# Fitting a minibinder to a bacterial NTF2 family protein

The surface covered by this minibinder was a stretch of helix and its neighbouring loops on a bacterial nuclear transport factor 2 (NTF2) family protein. It offered hydrophobic side chains, a few charged groups, and exposed backbone available for hydrogen bonding.

Target sequence: MFFQSAQGATPKDNAALVTDYLHALFFDKDLNAVEQYWGTQMIQHNPTLPDGHAVLRQIIGKLGPDFKYEQGLTMNKGNFVMVHGRYTGWGPKPMVGVDIFRIENGKVVEHWDVLQEEVPADKSPNGHAMFPAK

Starting binder, 94 residues: SEEERQLEKAKNSAKRAIMIANILIRSDDVDDADRAELRELRDRLARKVEDKLRSGTLTSSEMDALIRGADDLFAAPEITAELVIRIQRDVLAQ

None of these binders was made or tested; their structures and binding effects are all predictions.

In the starting model, the binder's first helix ran from target Pro47 and Thr48, past Ile59 and Trp90, to Lys62 and Asp66. Binder Phe74, on the third helix, sat against target Leu49, Pro50, Val55 and Ile59, and the loop after it met target Gln58 and Lys62. Each candidate was built from the best design so far, the incumbent, and compared with it.

## 1. Lys15Met/Ile23Tyr/Asp29Ile/Phe74Tyr

Incorporating Lys15Met/Ile23Tyr/Asp29Ile/Phe74Tyr was predicted to reduce affinity. The candidate could not be placed reliably on the target. It gave up the charge that had paired with target Lys62 and put larger, more polar side chains at two packing positions, but no single mutation could be blamed.

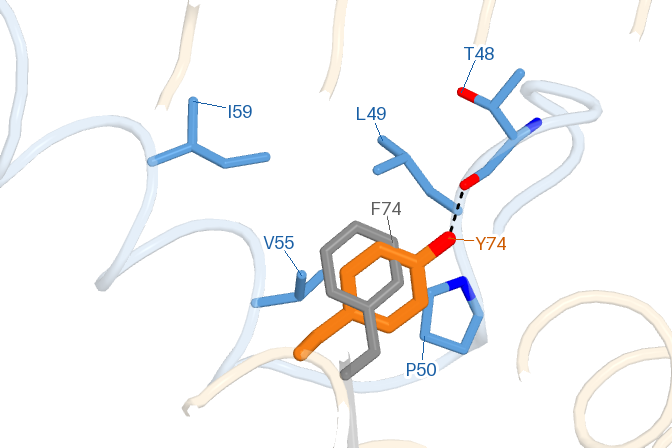
Phe74Tyr, with the old side chain in gray, the new one in orange, and target residues including Leu49, Pro50, Val55 and Ile59 in blue. These views use one predicted model apiece and draw its polar contacts as dashes; only those that persist from model to model count as bonds in the text.

## 2. Arg16Val/Arg26Glu/Ser27Thr/Phe74Val

With Arg16Val/Arg26Glu/Ser27Thr/Phe74Val in place, modelled binding was weaker than for the incumbent, and the complex was uncertain. Binder Arg26 had formed a salt bridge with target Asp66, which glutamate might repel, while the valines shortened two contacting side chains. Any of these could have contributed.

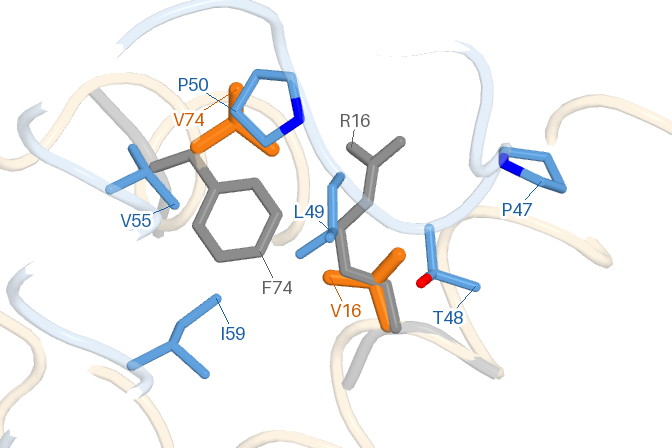
Phe74Val and Arg16Val overlaid on the incumbent's pose, near target Pro47, Thr48, Leu49 and Val55.

## 3. Asn12Tyr

The computed result for Asn12Tyr was weaker binding. Binder Asn12 had rested against target Pro47. Aromatic rings often stack well on proline, but this candidate gave no dependable arrangement to inspect.

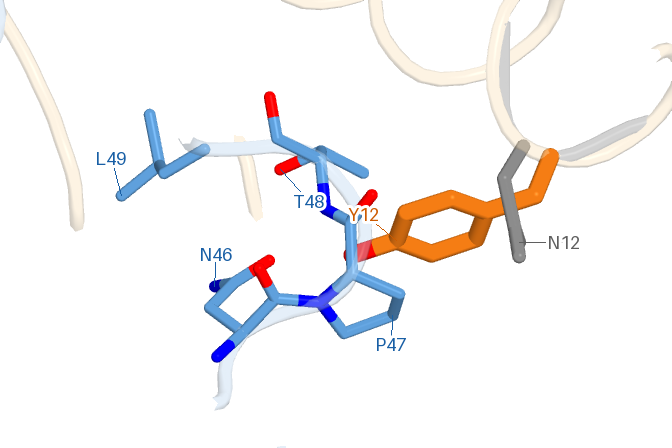
Asn12Tyr overlaid on the incumbent's pose, beside target Pro47 and Thr48.

## 4. Arg16Ser

Introducing Arg16Ser was expected to lower affinity. Binder Arg16 had lain along target Thr48 and hydrogen-bonded to the backbone there and at Pro47. Serine was probably too short to do the same, although its placement was unresolved.

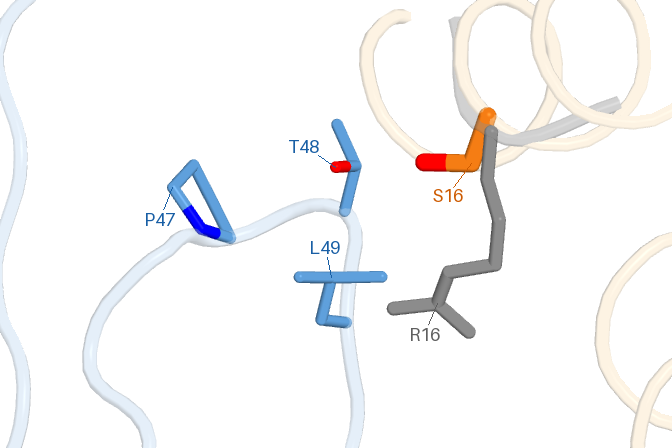
Arg16Ser superimposed on the earlier pose, with target Pro47, Thr48 and Leu49.

## 5. Asn22Thr

With Asn22Thr, predicted binding was about the same as the incumbent's. Asparagine had only grazed the target loop from Trp90 to Pro92, whereas threonine settled against Trp90 and Gly91, and binder Arg42 reached target Pro92. The closer fit brought no clear benefit, so the starting design stayed.

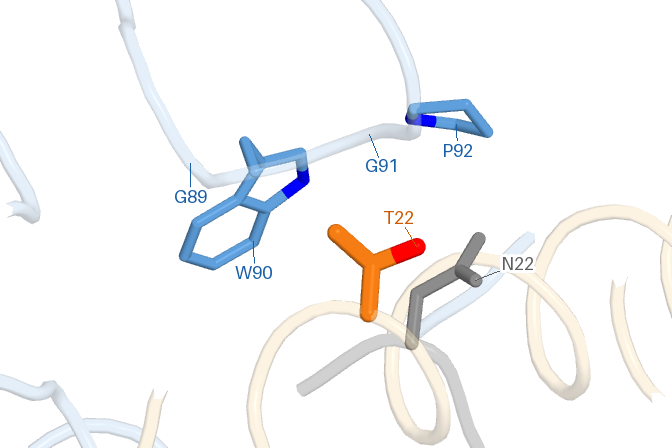
Asn22Thr beside target Gly89, Trp90, Gly91 and Pro92.

## 6. Ile79Thr

For Ile79Thr, the calculation gave weaker binding and no trustworthy complex. Binder Ile79 had held target Gln58 through both a backbone hydrogen bond and packing. Threonine kept the branched shape but offered less nonpolar surface, which may have mattered.

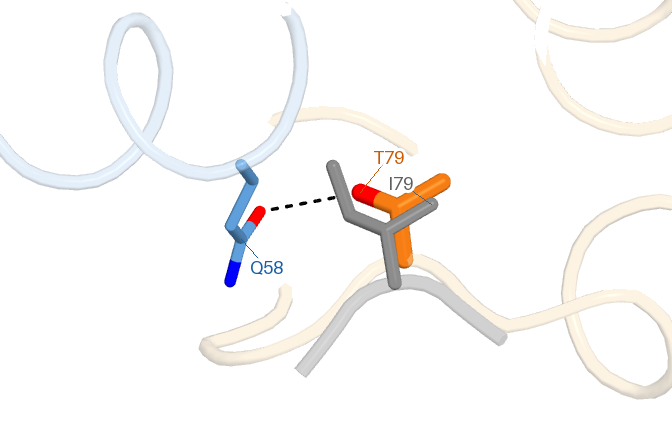
Ile79Thr next to target Gln58.

## 7. Asn12Ile

Incorporating Asn12Ile was predicted to reduce affinity. With the binder's position uncertain, the fate of its contact with target Pro47 was unknown. As with tyrosine, a more hydrophobic side chain here did not help on its own.

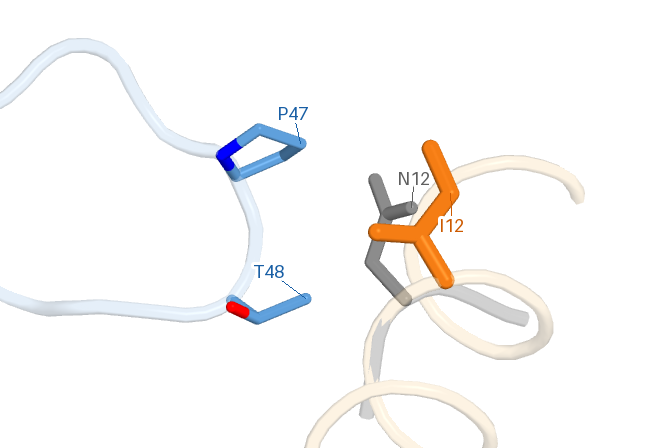
Asn12Ile laid over the earlier pose, near target Pro47 and Thr48.

## 8. Pro77Ala

With Pro77Ala in place, computed binding was weaker than the incumbent's, and no clear binding geometry emerged. The backbone of binder Pro77 had hydrogen-bonded to target Gln58. Alanine has the same carbonyl, so the loss may have come from loosening a loop that proline had restrained.

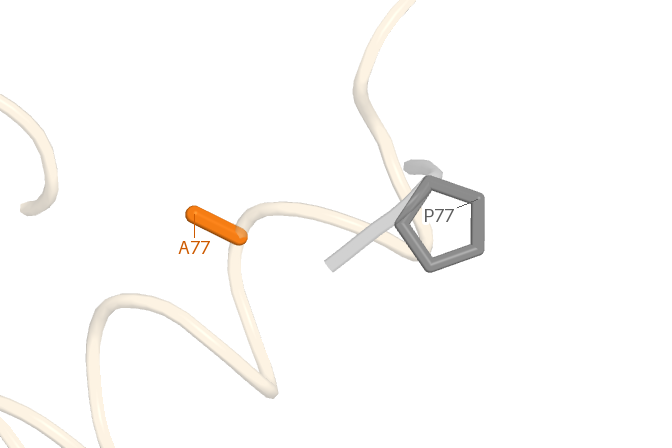
Pro77Ala on the incumbent's pose, with no target residue near enough to draw.

## 9. Asn12Tyr/Ala17Ile/Asn22Thr/Arg26Ser

The prediction for Asn12Tyr/Ala17Ile/Asn22Thr/Arg26Ser was tighter binding, and all four mutations were carried forward. Binder Tyr12 lay against target Pro47 and Thr22 against target Gly91, while Ile17 made no lasting contact. Ser26 gave up arginine's salt bridge to target Asp66 and its contacts with Gly89 and Gly91. Elsewhere, binder Lys15 and Ser27 gained packing against target Thr48 and Lys62, respectively.

Alone, Asn12Tyr had hurt and Asn22Thr had been neutral, so the gain presumably came from the other mutations or from the combination.

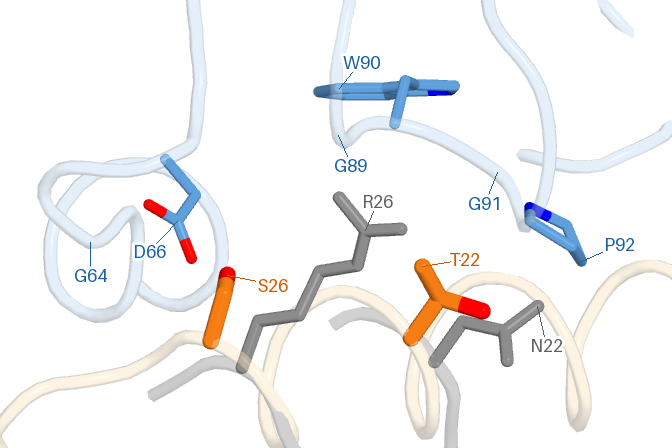
Arg26Ser and Asn22Thr near target Asp66, Gly89, Trp90 and Gly91.

## 10. Ile79Ser

Adding Ile79Ser was expected to lower affinity. Serine hydrogen-bonded to target Gln58 but lost isoleucine's packing there. Binder Pro77 also lost its bond to that glutamine, and binder Ile20 its contact with target Ile59, though other contacts formed. Together with the threonine result, this suggested that a small polar group could not replace isoleucine's nonpolar bulk.

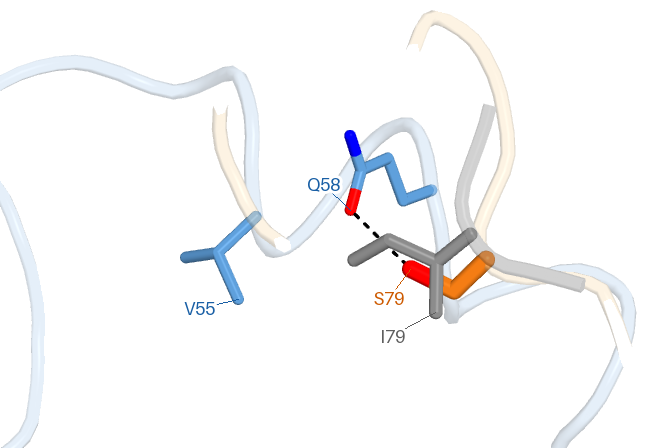
Ile79Ser with target Val55 and Gln58.

## 11. Ser26Gly

With Ser26Gly in place, modelled binding was stronger, and this candidate became the incumbent. Both residues merely brushed target Gly64, Pro65 and Asp66. Binder Asp28 gained packing against target Pro65, while binder Ser27 lost its packing against target Lys62. Removing the side chain may have let the end of the helix sit more comfortably against the target loop.

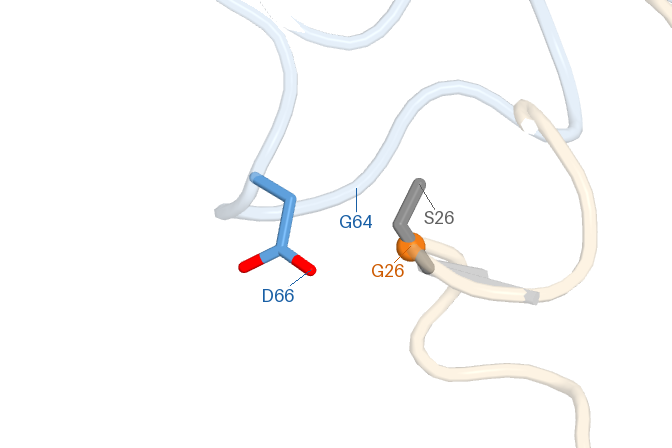
Ser26Gly beside target Gly64 and Asp66.

## 12. Met19Ala/Thr22Asn/Ala76Asp/Ile79Phe

The computed result for Met19Ala/Thr22Asn/Ala76Asp/Ile79Phe was far weaker binding, with no reliable complex. Binder Met19 had bridged target Leu49 and Trp90, a span alanine could hardly cover. The side chains facing target Gly91 and Gln58 changed too, so the loss could not be assigned to one position.

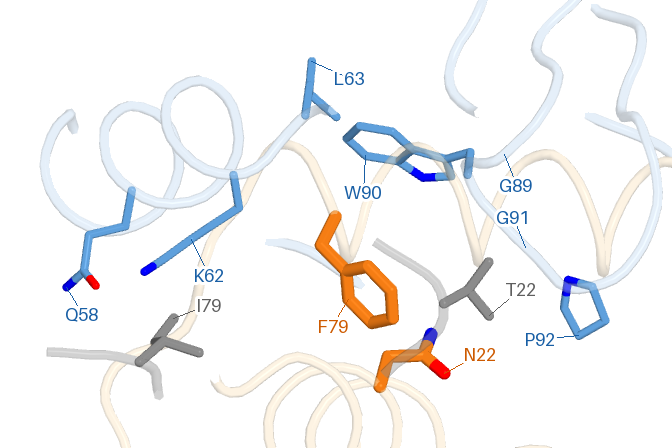
Thr22Asn and Ile79Phe overlaid on the incumbent's pose, near target Gln58, Lys62, Trp90 and Gly91.

## 13. Pro77Tyr

Incorporating Pro77Tyr was predicted to reduce affinity sharply. No convincing placement was found, leaving the backbone bond to target Gln58 in doubt. A small and a large replacement had now both fared poorly, pointing to proline's control of loop shape as the likely requirement.

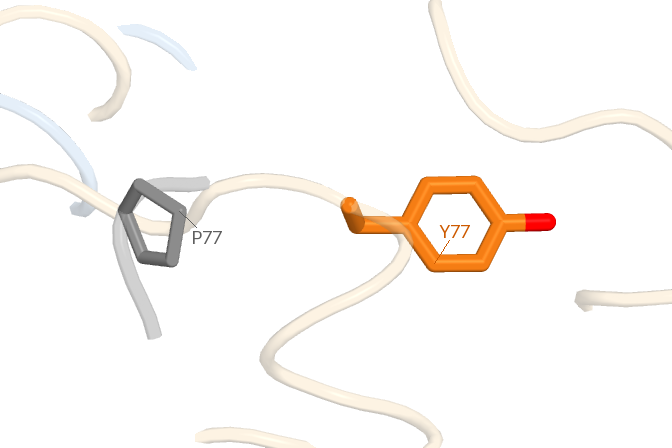
Pro77Tyr superimposed on the earlier pose, with no target residue close enough to show.

## 14. Asp29Gln

With Asp29Gln, predicted binding was stronger than the incumbent's, and the mutation was kept. Binder Asp29, which had begun in a salt bridge with target Lys62, by now only skimmed Gly61 and Lys62. Glutamine hydrogen-bonded to the backbone of target Gly61, plausibly because it is longer and, unlike aspartate, can donate to a carbonyl. Binder Arg16 also shifted its backbone partner from target Pro47 to Thr48.

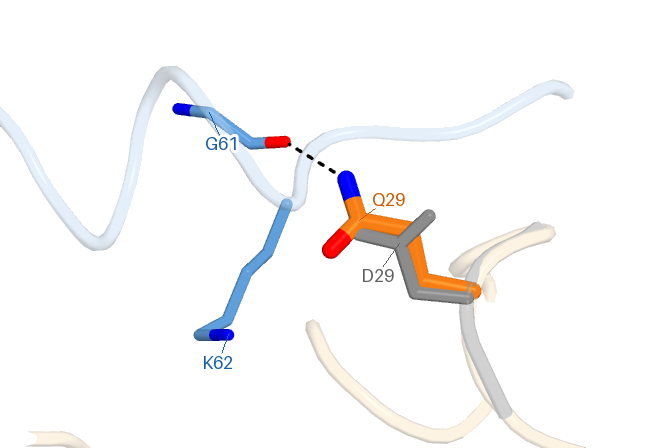
Asp29Gln next to target Gly61 and Lys62.

## 15. Ile20Asn

For Ile20Asn, the calculation gave much weaker binding. Binder Ile20 had nestled against target Ile59, whereas asparagine found no steady partner. Binder Met19 picked up contact with Ile59, but binder Ile79 lost its packing against target Gln58. A polar amide was apparently a poor cover for this hydrophobic spot.

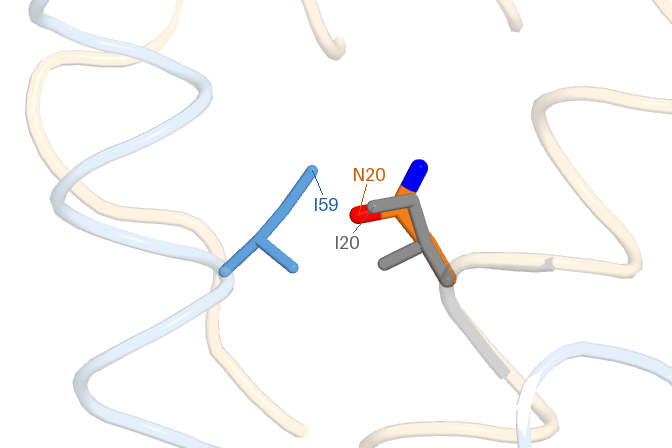
Ile20Asn facing target Ile59.

## 16. Glu78His

Introducing Glu78His was expected to cut affinity substantially. In the incumbent, binder Glu78 made only glancing contact with target Gln58 and Lys62, and histidine grazed Gln58 alone. Losing a partner for the lysine may have played a part, but such faint contacts did not explain so large a drop.

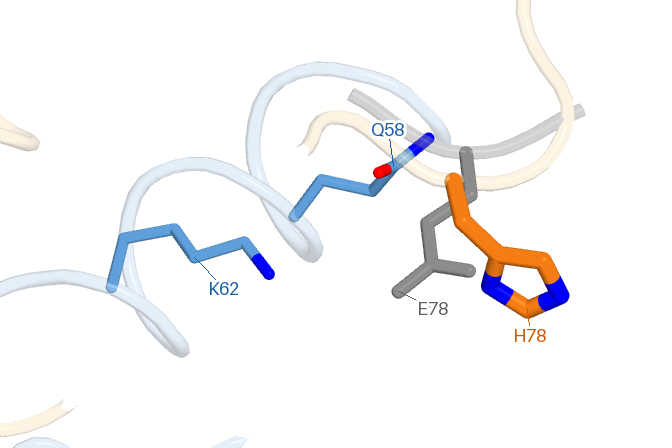
Glu78His near target Gln58 and Lys62.

## 17. Thr22Asn

With Thr22Asn in place, modelled binding was far weaker than the incumbent's. Threonine had fitted against target Gly89, Trp90 and Gly91, and asparagine retained only Gly91. Binder Ile18 and Arg42 both lost target Pro92, and binder Arg16 lost its bond to target Thr48. The opposite swap had been neutral in the starting design, so the value of threonine's compact, branched shape seemed to depend on the mutations adopted since.

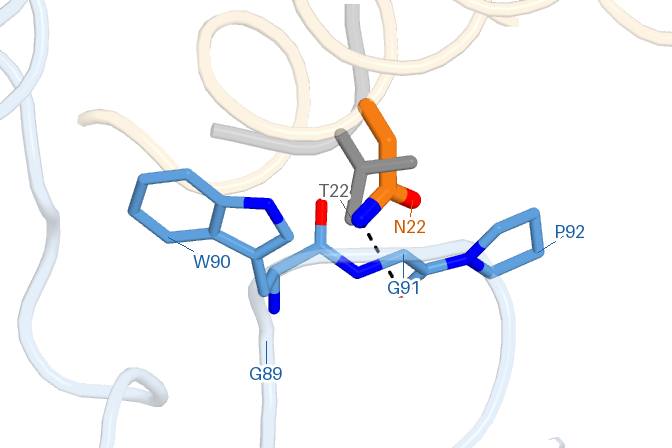
Thr22Asn beside target Gly89, Trp90, Gly91 and Pro92.

## 18. Glu78Asn

The prediction for Glu78Asn was essentially unaltered binding, and the incumbent stayed. Asparagine turned a faint contact with target Lys62 into a hydrogen bond, while, among other shifts, binder Pro77 lost its bond to target Gln58. Negative charge thus appeared dispensable here, making its removal an unlikely sole cause of the histidine result.

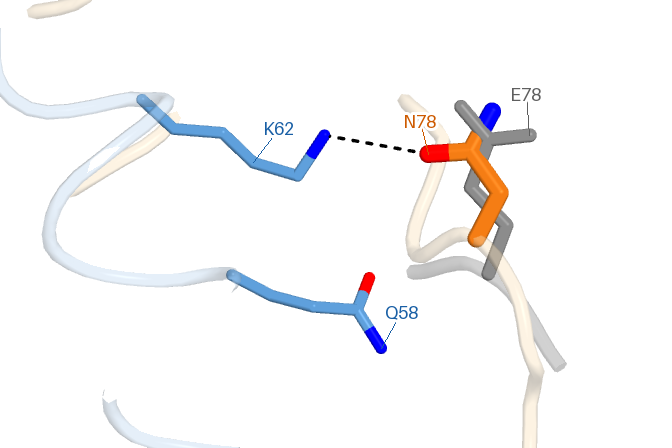
Glu78Asn with target Gln58 and Lys62.

## 19. Ala76Glu

Incorporating Ala76Glu was predicted to leave affinity about the same, and it was not kept. Alanine and glutamate both scarcely reached target Gln58, consistent with a side chain at the edge of the interface.

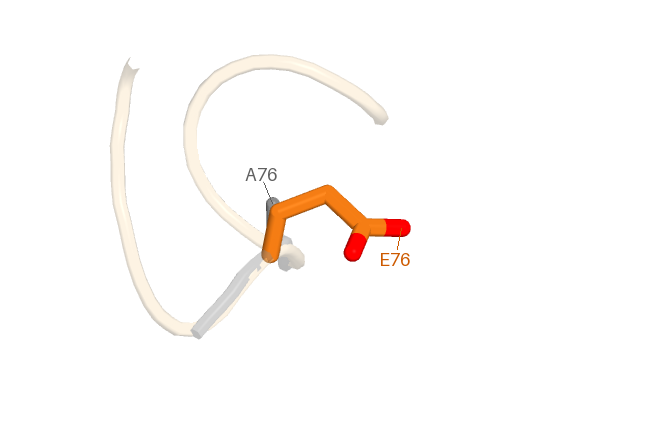
Ala76Glu, with no target residue near enough to draw.

## What this target wants from a binder

The best design overall was candidate 14, carrying Asn12Tyr/Ala17Ile/Asn22Thr/Arg26Gly/Asp29Gln. Its predicted binding was far better than the starting design's, and its interface was modelled with confidence.

Final sequence: SEEERQLEKAKYSAKRIIMIATILIGSDQVDDADRAELRELRDRLARKVEDKLRSGTLTSSEMDALIRGADDLFAAPEITAELVIRIQRDVLAQ

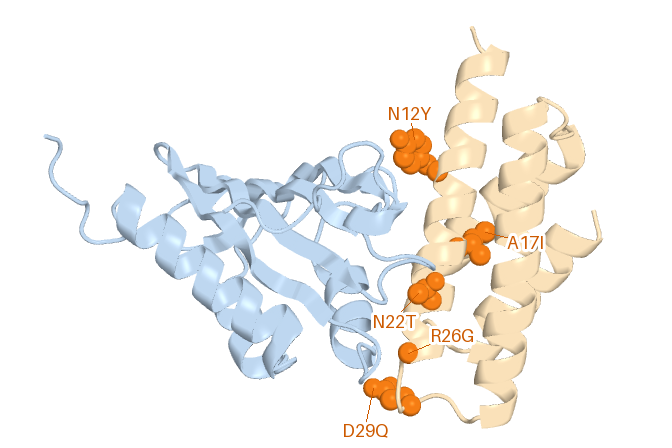
The whole final complex, with the target in pale blue, the binder in pale orange, and side chains that differ from the start as orange spheres.

The predictions favor a nonpolar centre: binder Ile20 on target Ile59, binder Met19 and Ile23 around target Trp90, and binder Phe74 over target Leu49, Pro50 and Val55. Of these, only Ile20 was changed in isolation.

Around that centre, they favor long hydrogen-bond donors that reach the target's backbone, with binder Arg16 at Thr48 and binder Gln29 at Gly61. Where the first helix passes the target's glycine-containing loops, they favor compact residues: threonine at binder position 22 and glycine at 26. The binder loop beside target Gln58 did best with rigid Pro77 and nonpolar Ile79, while accepting glutamate at 76 or asparagine at 78.

In the binder, the models argue against small polar residues at 20 and 79, shortening Arg16, replacing Pro77, and histidine at 78. They also suggest judging positions 12 and 22 in context, since neither Tyr12 nor Thr22 helped the starting design alone, yet both belonged to the best one.